Mutations in an antibody Fv designed against ribosomal protein eL38

The binder covers one face of a helix and the neighbouring strands on large ribosomal subunit protein eL38 from Saccharomycetales, a surface that mixes hydrophobic, polar and charged side chains. All structures and outcomes here are computed predictions, untested by experiment.

Target sequence: MAREITDIKQFVELARRSDVKTATIKTHTISKSNGKKVNQTKFKVRGTKYLYTLIVNDEGKAKKLVQALPPTLKVTQV

Starting Fv: VH: EVQLVESGGGLVQPGGSLRLSCAASEFTPHFIEYSWVRQAPGKGLEWVSVISSSGSTDYADSVKGRFTISRDSSKNTLYLQMNSLRAEDTAVYYCARRNIIEQRTYWGQGTLVTVSS VL: DIQMTQPPSPLFASVGDRVTITCRASQSISSFLAWYQQKPGKAPKLLIYKASSLQSGVPSRFSGSGSETEFTLTISSLQPDDFATYYCQQFFSDPYTFGQGTKVEIK

Structure prediction before any mutation:
Amino acid sequence: MAREITDIKQFVELARRSDVKTATIKTHTISKSNGKKVNQTKFKVRGTKYLYTLIVNDEGKAKKLVQALPPTLKVTQV
Amino acid sequence: EVQLVESGGGLVQPGGSLRLSCAASEFTPHFIEYSWVRQAPGKGLEWVSVISSSGSTDYADSVKGRFTISRDSSKNTLYLQMNSLRAEDTAVYYCARRNIIEQRTYWGQGTLVTVSS
Amino acid sequence: DIQMTQPPSPLFASVGDRVTITCRASQSISSFLAWYQQKPGKAPKLLIYKASSLQSGVPSRFSGSGSETEFTLTISSLQPDDFATYYCQQFFSDPYTFGQGTKVEIK
């Protein structure tokens, strides 16, 4: 079951849970209403019950999020 | 597999300029940092510069103000513009590519820059 | 800047020895550390990424451990092909500094 998280701090705390072993990162290109294209990056962590998703559109914030994730977490880019 | 090929090295006099190129087999737009790394003869590896997917750059203090890293995504090419060259800039220059998520690095074979009268 | 310190070169060893090379960071770098092998006239070769992950095609006698400030590259049974210079590099904060290198030489 999927749940969207909007608070980065809350997402990092979820990623530290003992039942969370993996994270996946995927970037999509989306079109804005003004015709411009932007990148949307989704971070997903799998718990025993839920797949938690955080959306990050800024690559600098995405880099810092990766650095804040637990070193024991297996992170893959899809 | 990502392949990186450096070119543009050669002999140049002190105070001169040289532009290095690095052709990449792929130029992926996300979570990739490209770096220049150099190695003076008989010495260790020294990080020189980095450019991120967003275009942010940084430089080692020893080259700041003299070297400029850039890229041209349409040509899958990374550049290092080297100005005001000094004898201590003599080195093999490598380009390197790192995915900031997976932390794997790929290296080119290097190109030699010799700064001598 | 984050300084990376490796023990003085050279490190003398015999084929079959367990070889341990350390790398110390001047501040915490979490697990953002790579180990490279370099032979004369060649580009560096990635051995270990993220402190402990073995790169594809690298023999299993190589392993990495540590986090934060203290890191270790271990060669469980040294082979003739392993006489080379080994570098660590941190990727926590630019400039992405290297250790000065540790050359493993025949005893």
């Amino acid at each position: 079951m999927a749940r969207e998280i909007t608070d980065i701090k809350q997402f990092v705390e979820l990623a530290r849970r003992s039942d969370v072993k993996t994270a996946t990162i995927k970037t999509h290109t989306i079109s804005k209403s003004n015709g411009k294209k932007v990148n949307q990056t989704k971070f997903k962590v799998r718990g025993t019950k839920y797949l938690y998703t955080l959306i990050v559109n800024d690559e600098g914030k995405a880099k810092k999020l990766v650095q804040a994730l637990p070193p024991t977490l297996k992170v893959t880019q899809v | 597999e990502v392949q990186l090929v450096e070119s543009g090295g050669g002999l140049v006099q002190p105070g001169g300029s040289l532009r290095l190129s690095c052709a990449a087999s792929e130029f992926t737009p996300h979570f990739i940092e490209y770096s220049w790394v150099r190695q003076a003869p008989g010495k260790g590896l020294e990080w020189v510069s980095v450019i991120s997917s967003s275009g942010s750059t940084d430089y080692a203090d020893s080259v700041k103000g003299r070297f400029t890293i850039s890229r041209d995504s349409s040509k899958n090419t990374l550049y290092l513009q080297m100005n005001s060259l000094r004898a201590e800039d003599t080195a093999v220059y490598y380009c390197a590519r790192r995915n900031i998520i997976e932390q794997r690095t790929y290296w080119g074979q290097g190109t030699l820059v010799t700064v001598s009268s | 800047d984050i300084q990376m310190t490796q023990p003085p070169s050279p490190l003398f060893a015999s084929v079959g020895d367990r070889v341990t090379i350390t790398c110390r960071a001047s501040q915490s770098i979490s697990s953002f550390l790579a180990w490279y092998q370099q032979k004369p006239g060649k580009a560096p070769k990635l051995l270990i990424y993220k402190a402990s992950s073995l790169q594809s095609g690298v023999p299993s006698r190589f392993s990495g451990s540590g986090s934060e400030t203290e890191f270790t590259l271990t060669i469980s049974s040294l082979q003739p092909d392993d006489f080379a210079t080994y570098y660590c590099q941190q990727f926590f904060s630019d400039p992405y500094t290297f250790g000065q290198g540790t050359k493993v030489e025949i005893k």

Numbering is sequential along each chain. In the starting design, heavy-chain H30 and F31 cover the strands and the helix near target E59, heavy-chain E33 pairs with target K63, and CDR-H3 reaches target I25, V66 and Q77. The light chain meets target K63 and Q67. Each mutant is made from and compared with the reference, the best design so far, and its mutations are kept only if it ranks better.

Heavy-chain E33D + light-chain F92G ranks worse. In the reference, E33 forms a salt bridge with target K63, and the F92 backbone hydrogen-bonds to target Q67. The mutant cannot be placed reliably; aspartate may fall short of the lysine, or glycine may loosen CDR-L3.

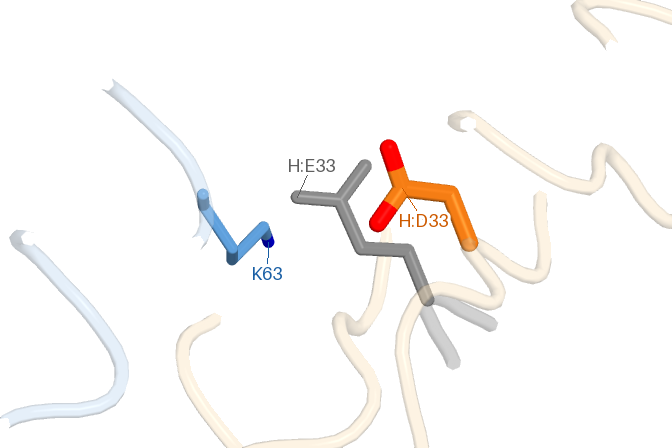
Heavy-chain E33D beside target K63, with the old side chain gray, the new one orange and target residues blue. In every panel, a dashed line is a polar contact in that particular model; the discussion ignores those that don't recur across predictions.

Heavy-chain E33D + I101F also ranks worse, and its contacts are unresolved. Besides the shortened acid, a rigid ring replaces the isoleucine lying against target I25, V66 and Q77, and may crowd that site.

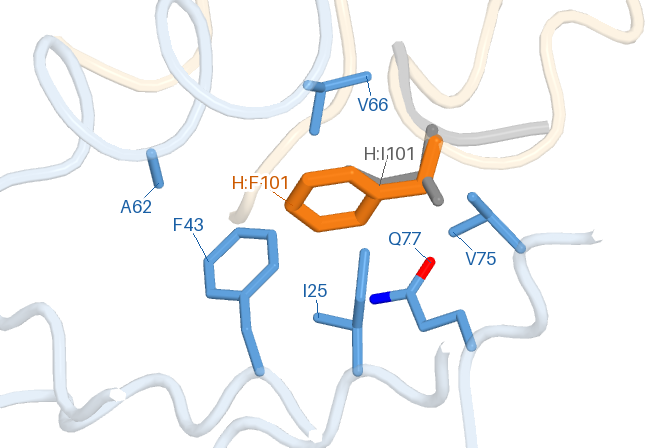
Heavy-chain I101F among target I25, V66 and Q77.

With heavy-chain I100E + light-chain F32Y, the ranking is worse. I100 originally rests against target K63, and F32 against target Q67. Glutamate could in principle pair with the lysine, but no dependable arrangement emerges, so nonpolar packing there may matter more than added charge.

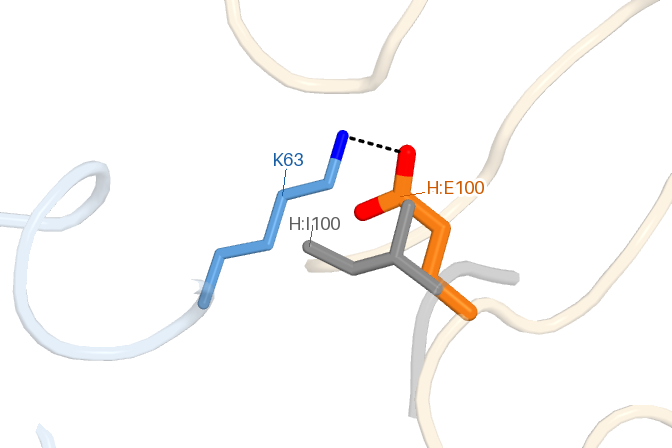
Heavy-chain I100E next to target K63.

Heavy-chain I101M + light-chain F32Y ranks worse, with uncertain placement. Flexible methionine may fit target I25 and V66 less snugly than isoleucine, or the tyrosine hydroxyl, shared with the previous mutant, may be unwelcome near target Q67.

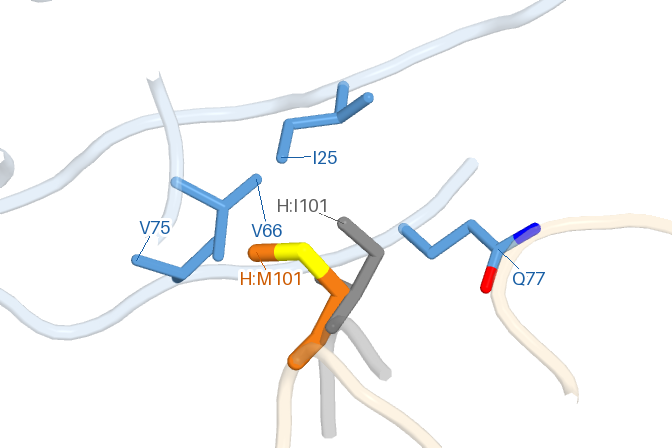
Heavy-chain I101M with target I25, V66, V75 and Q77.

Heavy-chain D58Y + E102K ranks about the same and is not kept. Neither residue at position 58 makes a steady target contact. K102 packs against target Q77, which E102 only grazes. Heavy-chain S53 gains a hydrogen bond to target E59, and heavy-chain R98 no longer sits close to target K63, yet these changes bring no net gain.

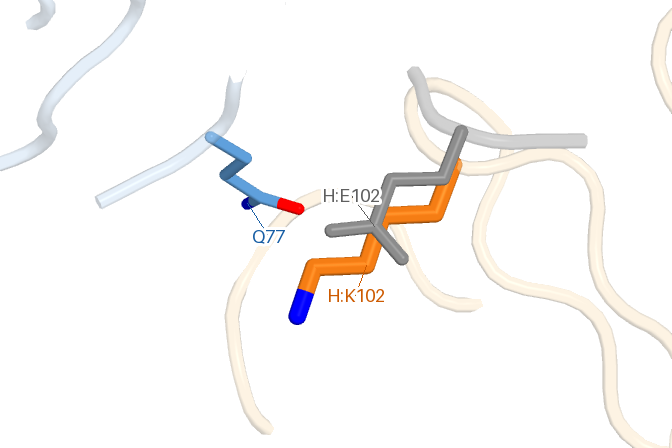
Heavy-chain E102K beside target Q77.

The heavy-chain F31L + E33H mutant ranks far worse and has no reliable modelled position. It removes both the ring that contacts target I25, T41, E59 and A62 and the acid that pairs with target K63. Histidine cannot replace that salt bridge.

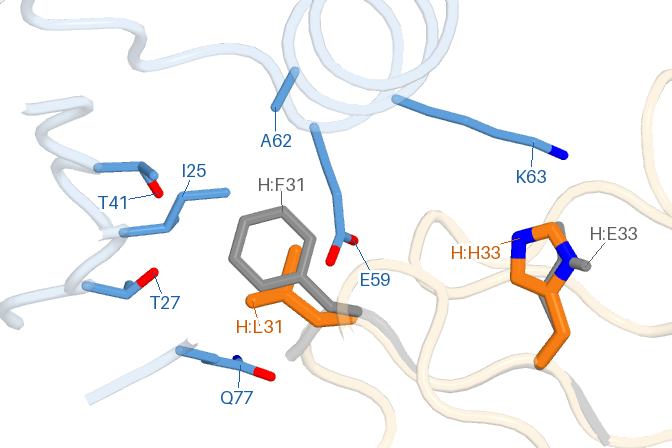
Heavy-chain F31L + E33H laid onto the reference pose, near target I25, E59 and K63.

Heavy-chain E102I + light-chain F92L ranks worse. E102 only brushes target Q77, and F92 bonds to target Q67 through its backbone, which leucine also has. With the new contacts uncertain, the old ones do not explain the result.

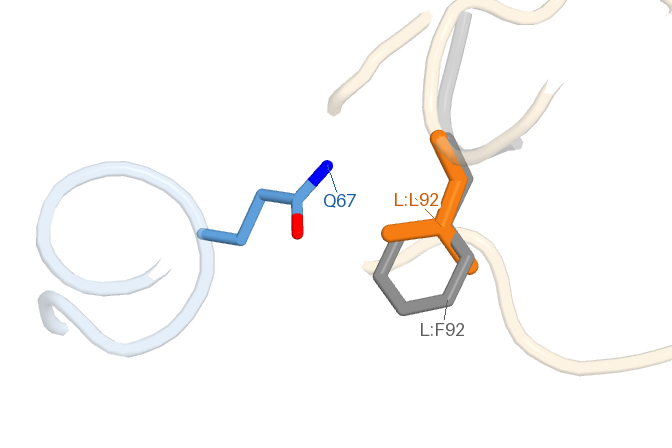
Light-chain F92L beside target Q67.

For heavy-chain S53T + N99H, the ranking is again worse and the geometry unclear. S53 has little contact with target E59, whereas N99 hydrogen-bonds to target Q77, an interaction that the bulkier histidine may not reproduce.

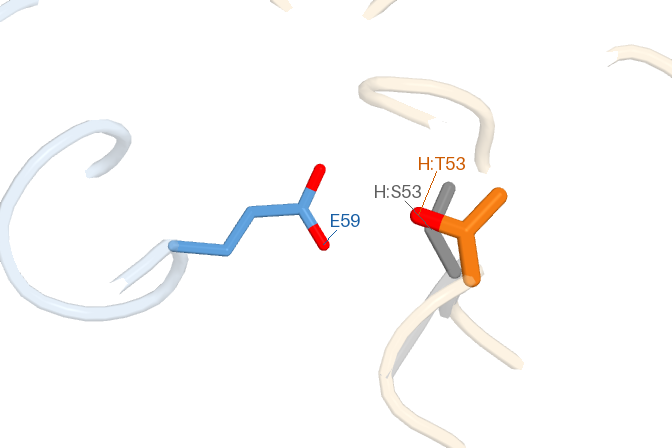
Heavy-chain S53T laid onto the reference pose, near target E59.

Heavy-chain F31V + S54Y ranks worse, without a trustworthy placement. Short, beta-branched valine may not span the space F31 fills between the target's strands and helix. Tyrosine also adds bulk where S54 just reaches target E59.

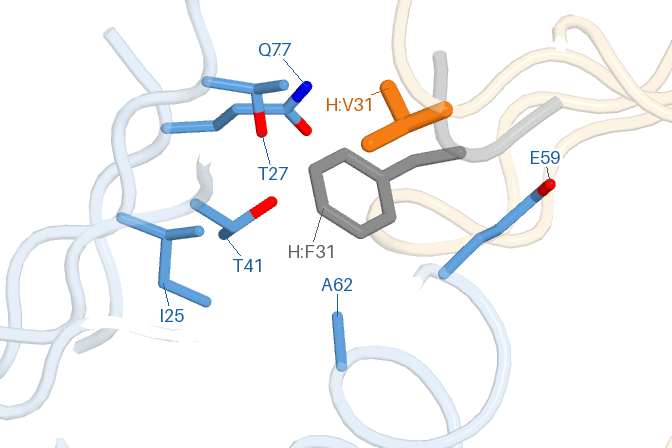
Heavy-chain F31V among target I25, T41, E59 and A62.

Heavy-chain F31W + N99S likewise ranks worse, and its contacts cannot be assigned. Tryptophan may be too large for the site by target I25 and A62, and serine too short to keep the hydrogen bond to target Q77.

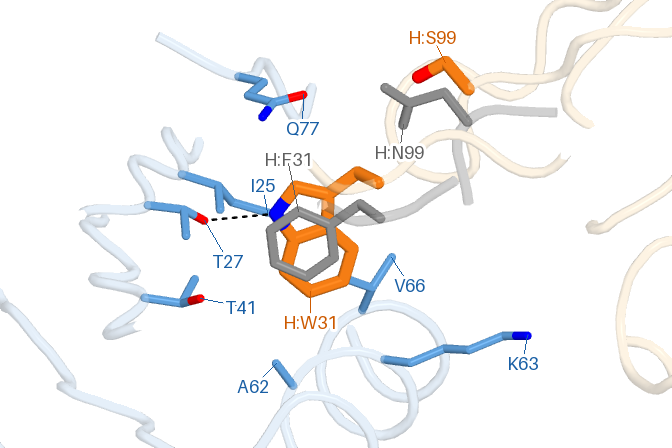
Heavy-chain F31W + N99S with target I25, A62 and Q77.

Heavy-chain F31L + E102T ranks better and becomes the reference. L31 loses the ring's packing but keeps the backbone hydrogen bond to target E59, while T102 settles against target Q77, which E102 hardly reaches. Target E59 also gains packing from heavy-chain H30 and a hydrogen bond from heavy-chain S53. Neither mutation can be credited alone, but leucine is evidently tolerated, which points to E33H as the likelier liability in F31L + E33H.

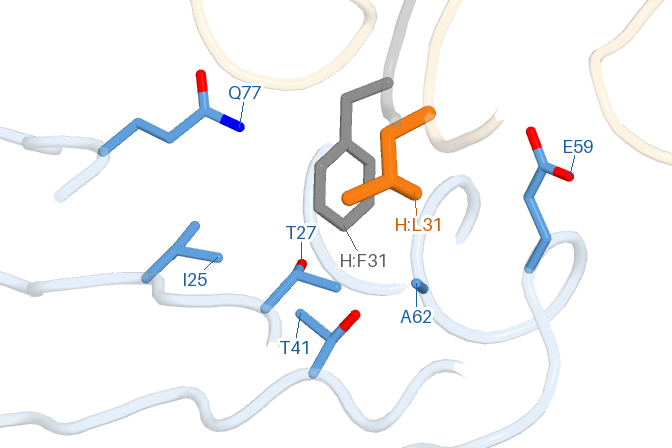
Heavy-chain F31L among target I25, T41, E59 and A62.

Heavy-chain P29N + S54T ranks worse than this reference. N29 grazes target E59, where proline has no steady contact. T54 only skims target E59 and G60, losing the backbone hydrogen bond that S54 makes to E59. That loss, or a less rigid CDR-H1, may outweigh a new hydrogen bond from heavy-chain H30 to target T27.

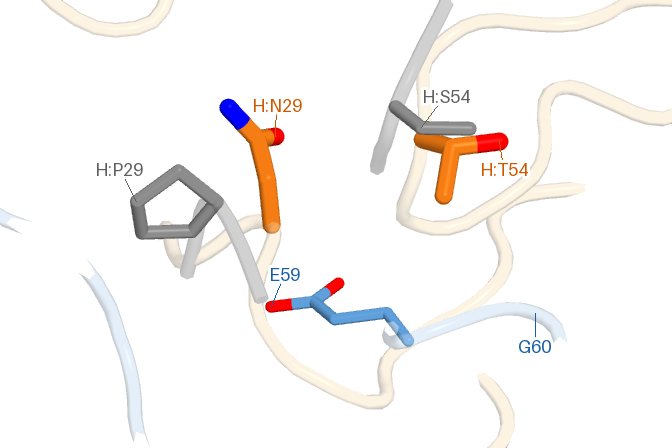
Heavy-chain P29N + S54T near target E59 and G60.

Heavy-chain S54T + light-chain F32R ranks far worse and cannot be positioned with confidence. The reference has S54 bonded to target E59 and F32 against target V66 and Q67. Arginine adds positive charge beside a helix where target K63 already faces heavy-chain R98, a possible source of repulsion.

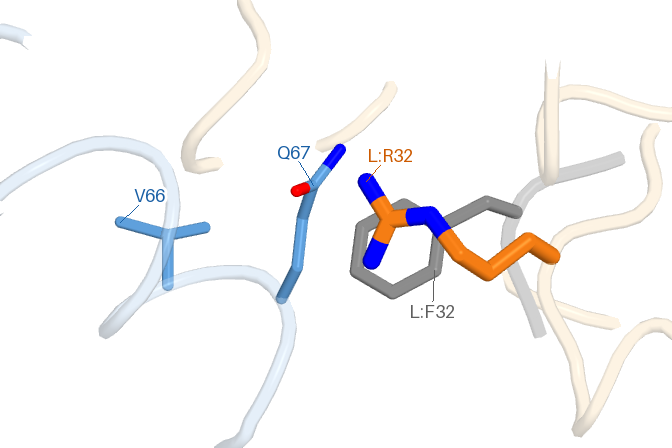
Light-chain F32R beside target V66 and Q67.

Heavy-chain H30K + L31H also ranks far worse, leaving the interface undefined. H30 lies against target T27, N39 and E59 and hydrogen-bonds to N39, while the L31 backbone bonds to target E59. A flexible lysine and a polar histidine probably fit this region poorly.

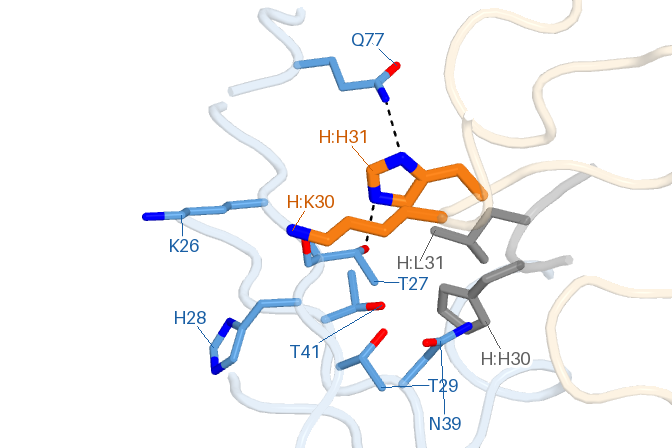
Heavy-chain H30K + L31H near target T27, N39 and T41.

The heavy-chain P29N + D58Y mutant ranks worse. N29 again brushes target E59, and position 58 still has no steady contact. Heavy-chain H30 gains a hydrogen bond to target T27 and light-chain F92 packs against target Q67, so contacts do not explain the decline. Both P29N mutants rank worse, suggesting that proline helps shape the loop.

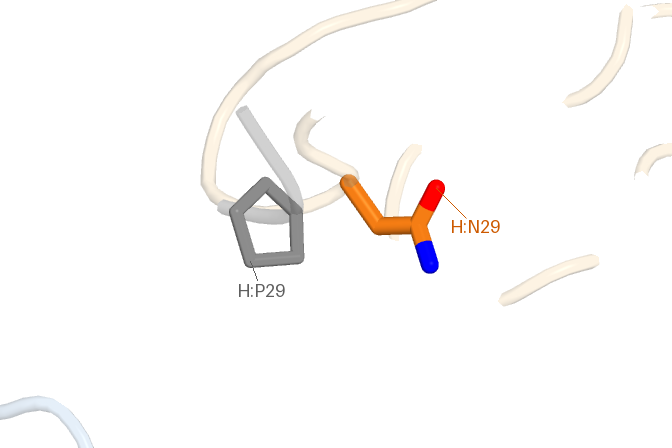
Heavy-chain P29N, with no target residue close enough to draw.

Heavy-chain R98F + light-chain F32R ranks better, and both mutations are carried forward. F98 makes no steady target contact but removes the like charge near target K63. R32 keeps the packing against target Q67 but not V66, and light-chain F92 loses its backbone bond to Q67. Meanwhile heavy-chain L31 gains packing with target A62 and K63, and heavy-chain I100 with target V66. The contrast with S54T + F32R suggests that the new arginine is acceptable once R98 is gone.

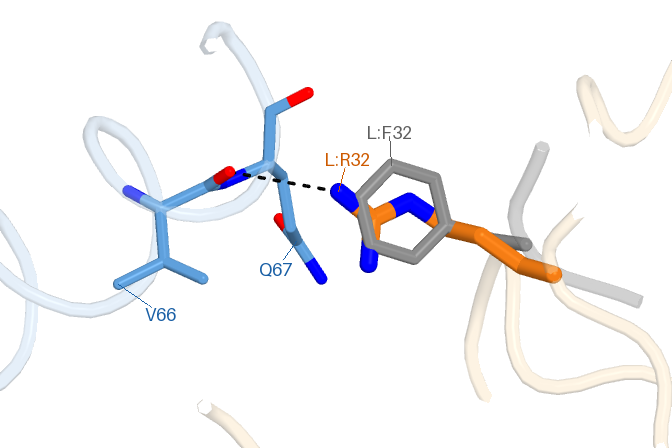
Light-chain F32R with target V66 and Q67.

Heavy-chain L31N + I101L ranks far worse, and its placement is uncertain. In the reference, L31 rests against target A62 and K63, and I101 against target I25 and Q77. Polar asparagine may give up the nonpolar packing on the helix, while leucine at position 101, though the same size as isoleucine, branches differently and may fit the strands less well.

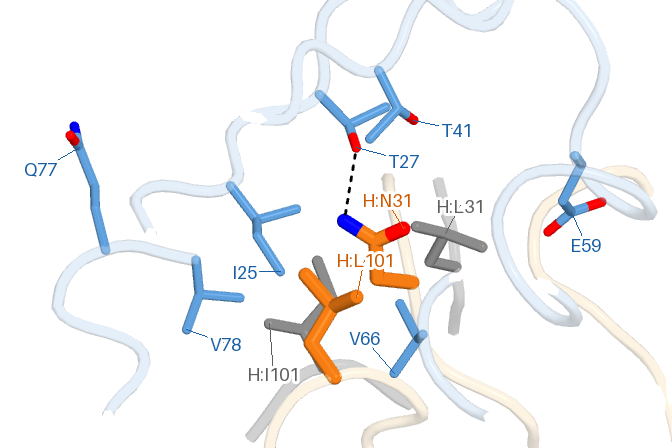
Heavy-chain L31N + I101L near target I25, E59, V66 and Q77.

Heavy-chain S54T + D58Y ranks better and becomes the reference. T54 packs against target E59, which S54 only grazes in this background, and heavy-chain L31 and S53 also gain packing there. Y58, like D58, has no steady contact. Threonine's extra methyl group may help enclose E59, but both mutations also occur in mutants that rank worse, so any benefit appears to depend on context.

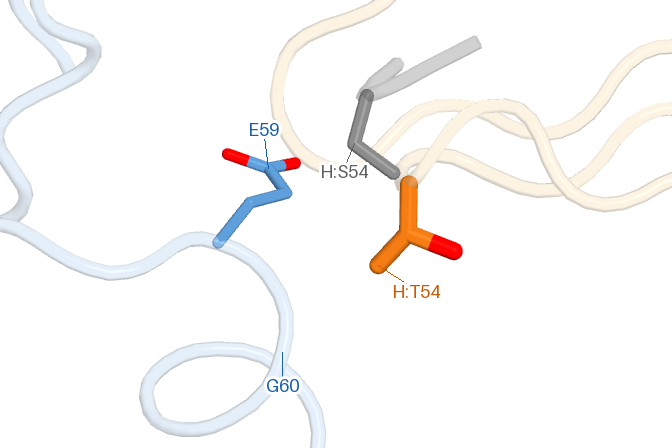
Heavy-chain S54T beside target E59 and G60.

The best design overall carries heavy-chain F31L + S54T + D58Y + R98F + E102T and light-chain F32R. It ranks far better than the starting Fv, and its interface is predicted with moderate confidence.

Final Fv: VH: EVQLVESGGGLVQPGGSLRLSCAASEFTPHLIEYSWVRQAPGKGLEWVSVISSTGSTYYADSVKGRFTISRDSSKNTLYLQMNSLRAEDTAVYYCARFNIITQRTYWGQGTLVTVSS VL: DIQMTQPPSPLFASVGDRVTITCRASQSISSRLAWYQQKPGKAPKLLIYKASSLQSGVPSRFSGSGSETEFTLTISSLQPDDFATYYCQQFFSDPYTFGQGTKVEIK

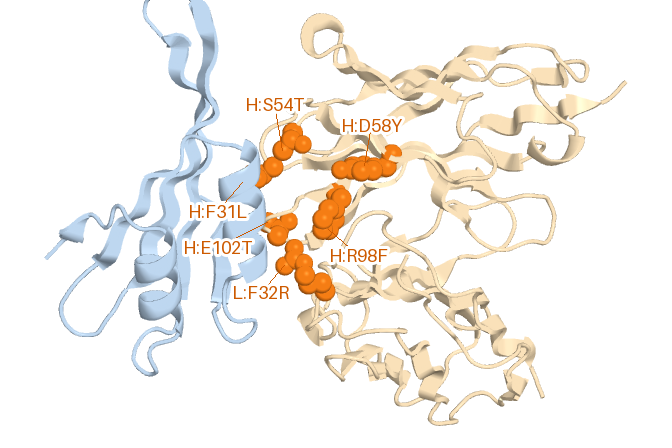
The whole final complex, with the target pale blue, the binder pale orange and the side chains that differ from the start as orange spheres.

The predictions favor a binder that meets target K63 with acids, heavy-chain E33 and light-chain D94, and has no positive charge at heavy-chain position 98. They favor medium-sized aliphatic side chains at heavy-chain L31, I100 and I101 to cover target I25, A62, K63 and V66. Small hydroxyl-bearing residues at heavy-chain positions 53 and 54 suit target E59, while heavy-chain H30 spans that acid and the strands. Heavy-chain N99 supplies a hydrogen bond to target Q77, and light-chain R32 covers target Q67.

Because the mutations come in pairs, individual preferences remain inferences. On the heavy chain, the predictions disfavor shortening or neutralizing E33, replacing P29, N99 or I101, placing a charge at position 30 or 100, and putting a polar, much smaller or very bulky side chain at position 31. They also disfavor adding arginine at light-chain position 32 while heavy-chain R98 remains.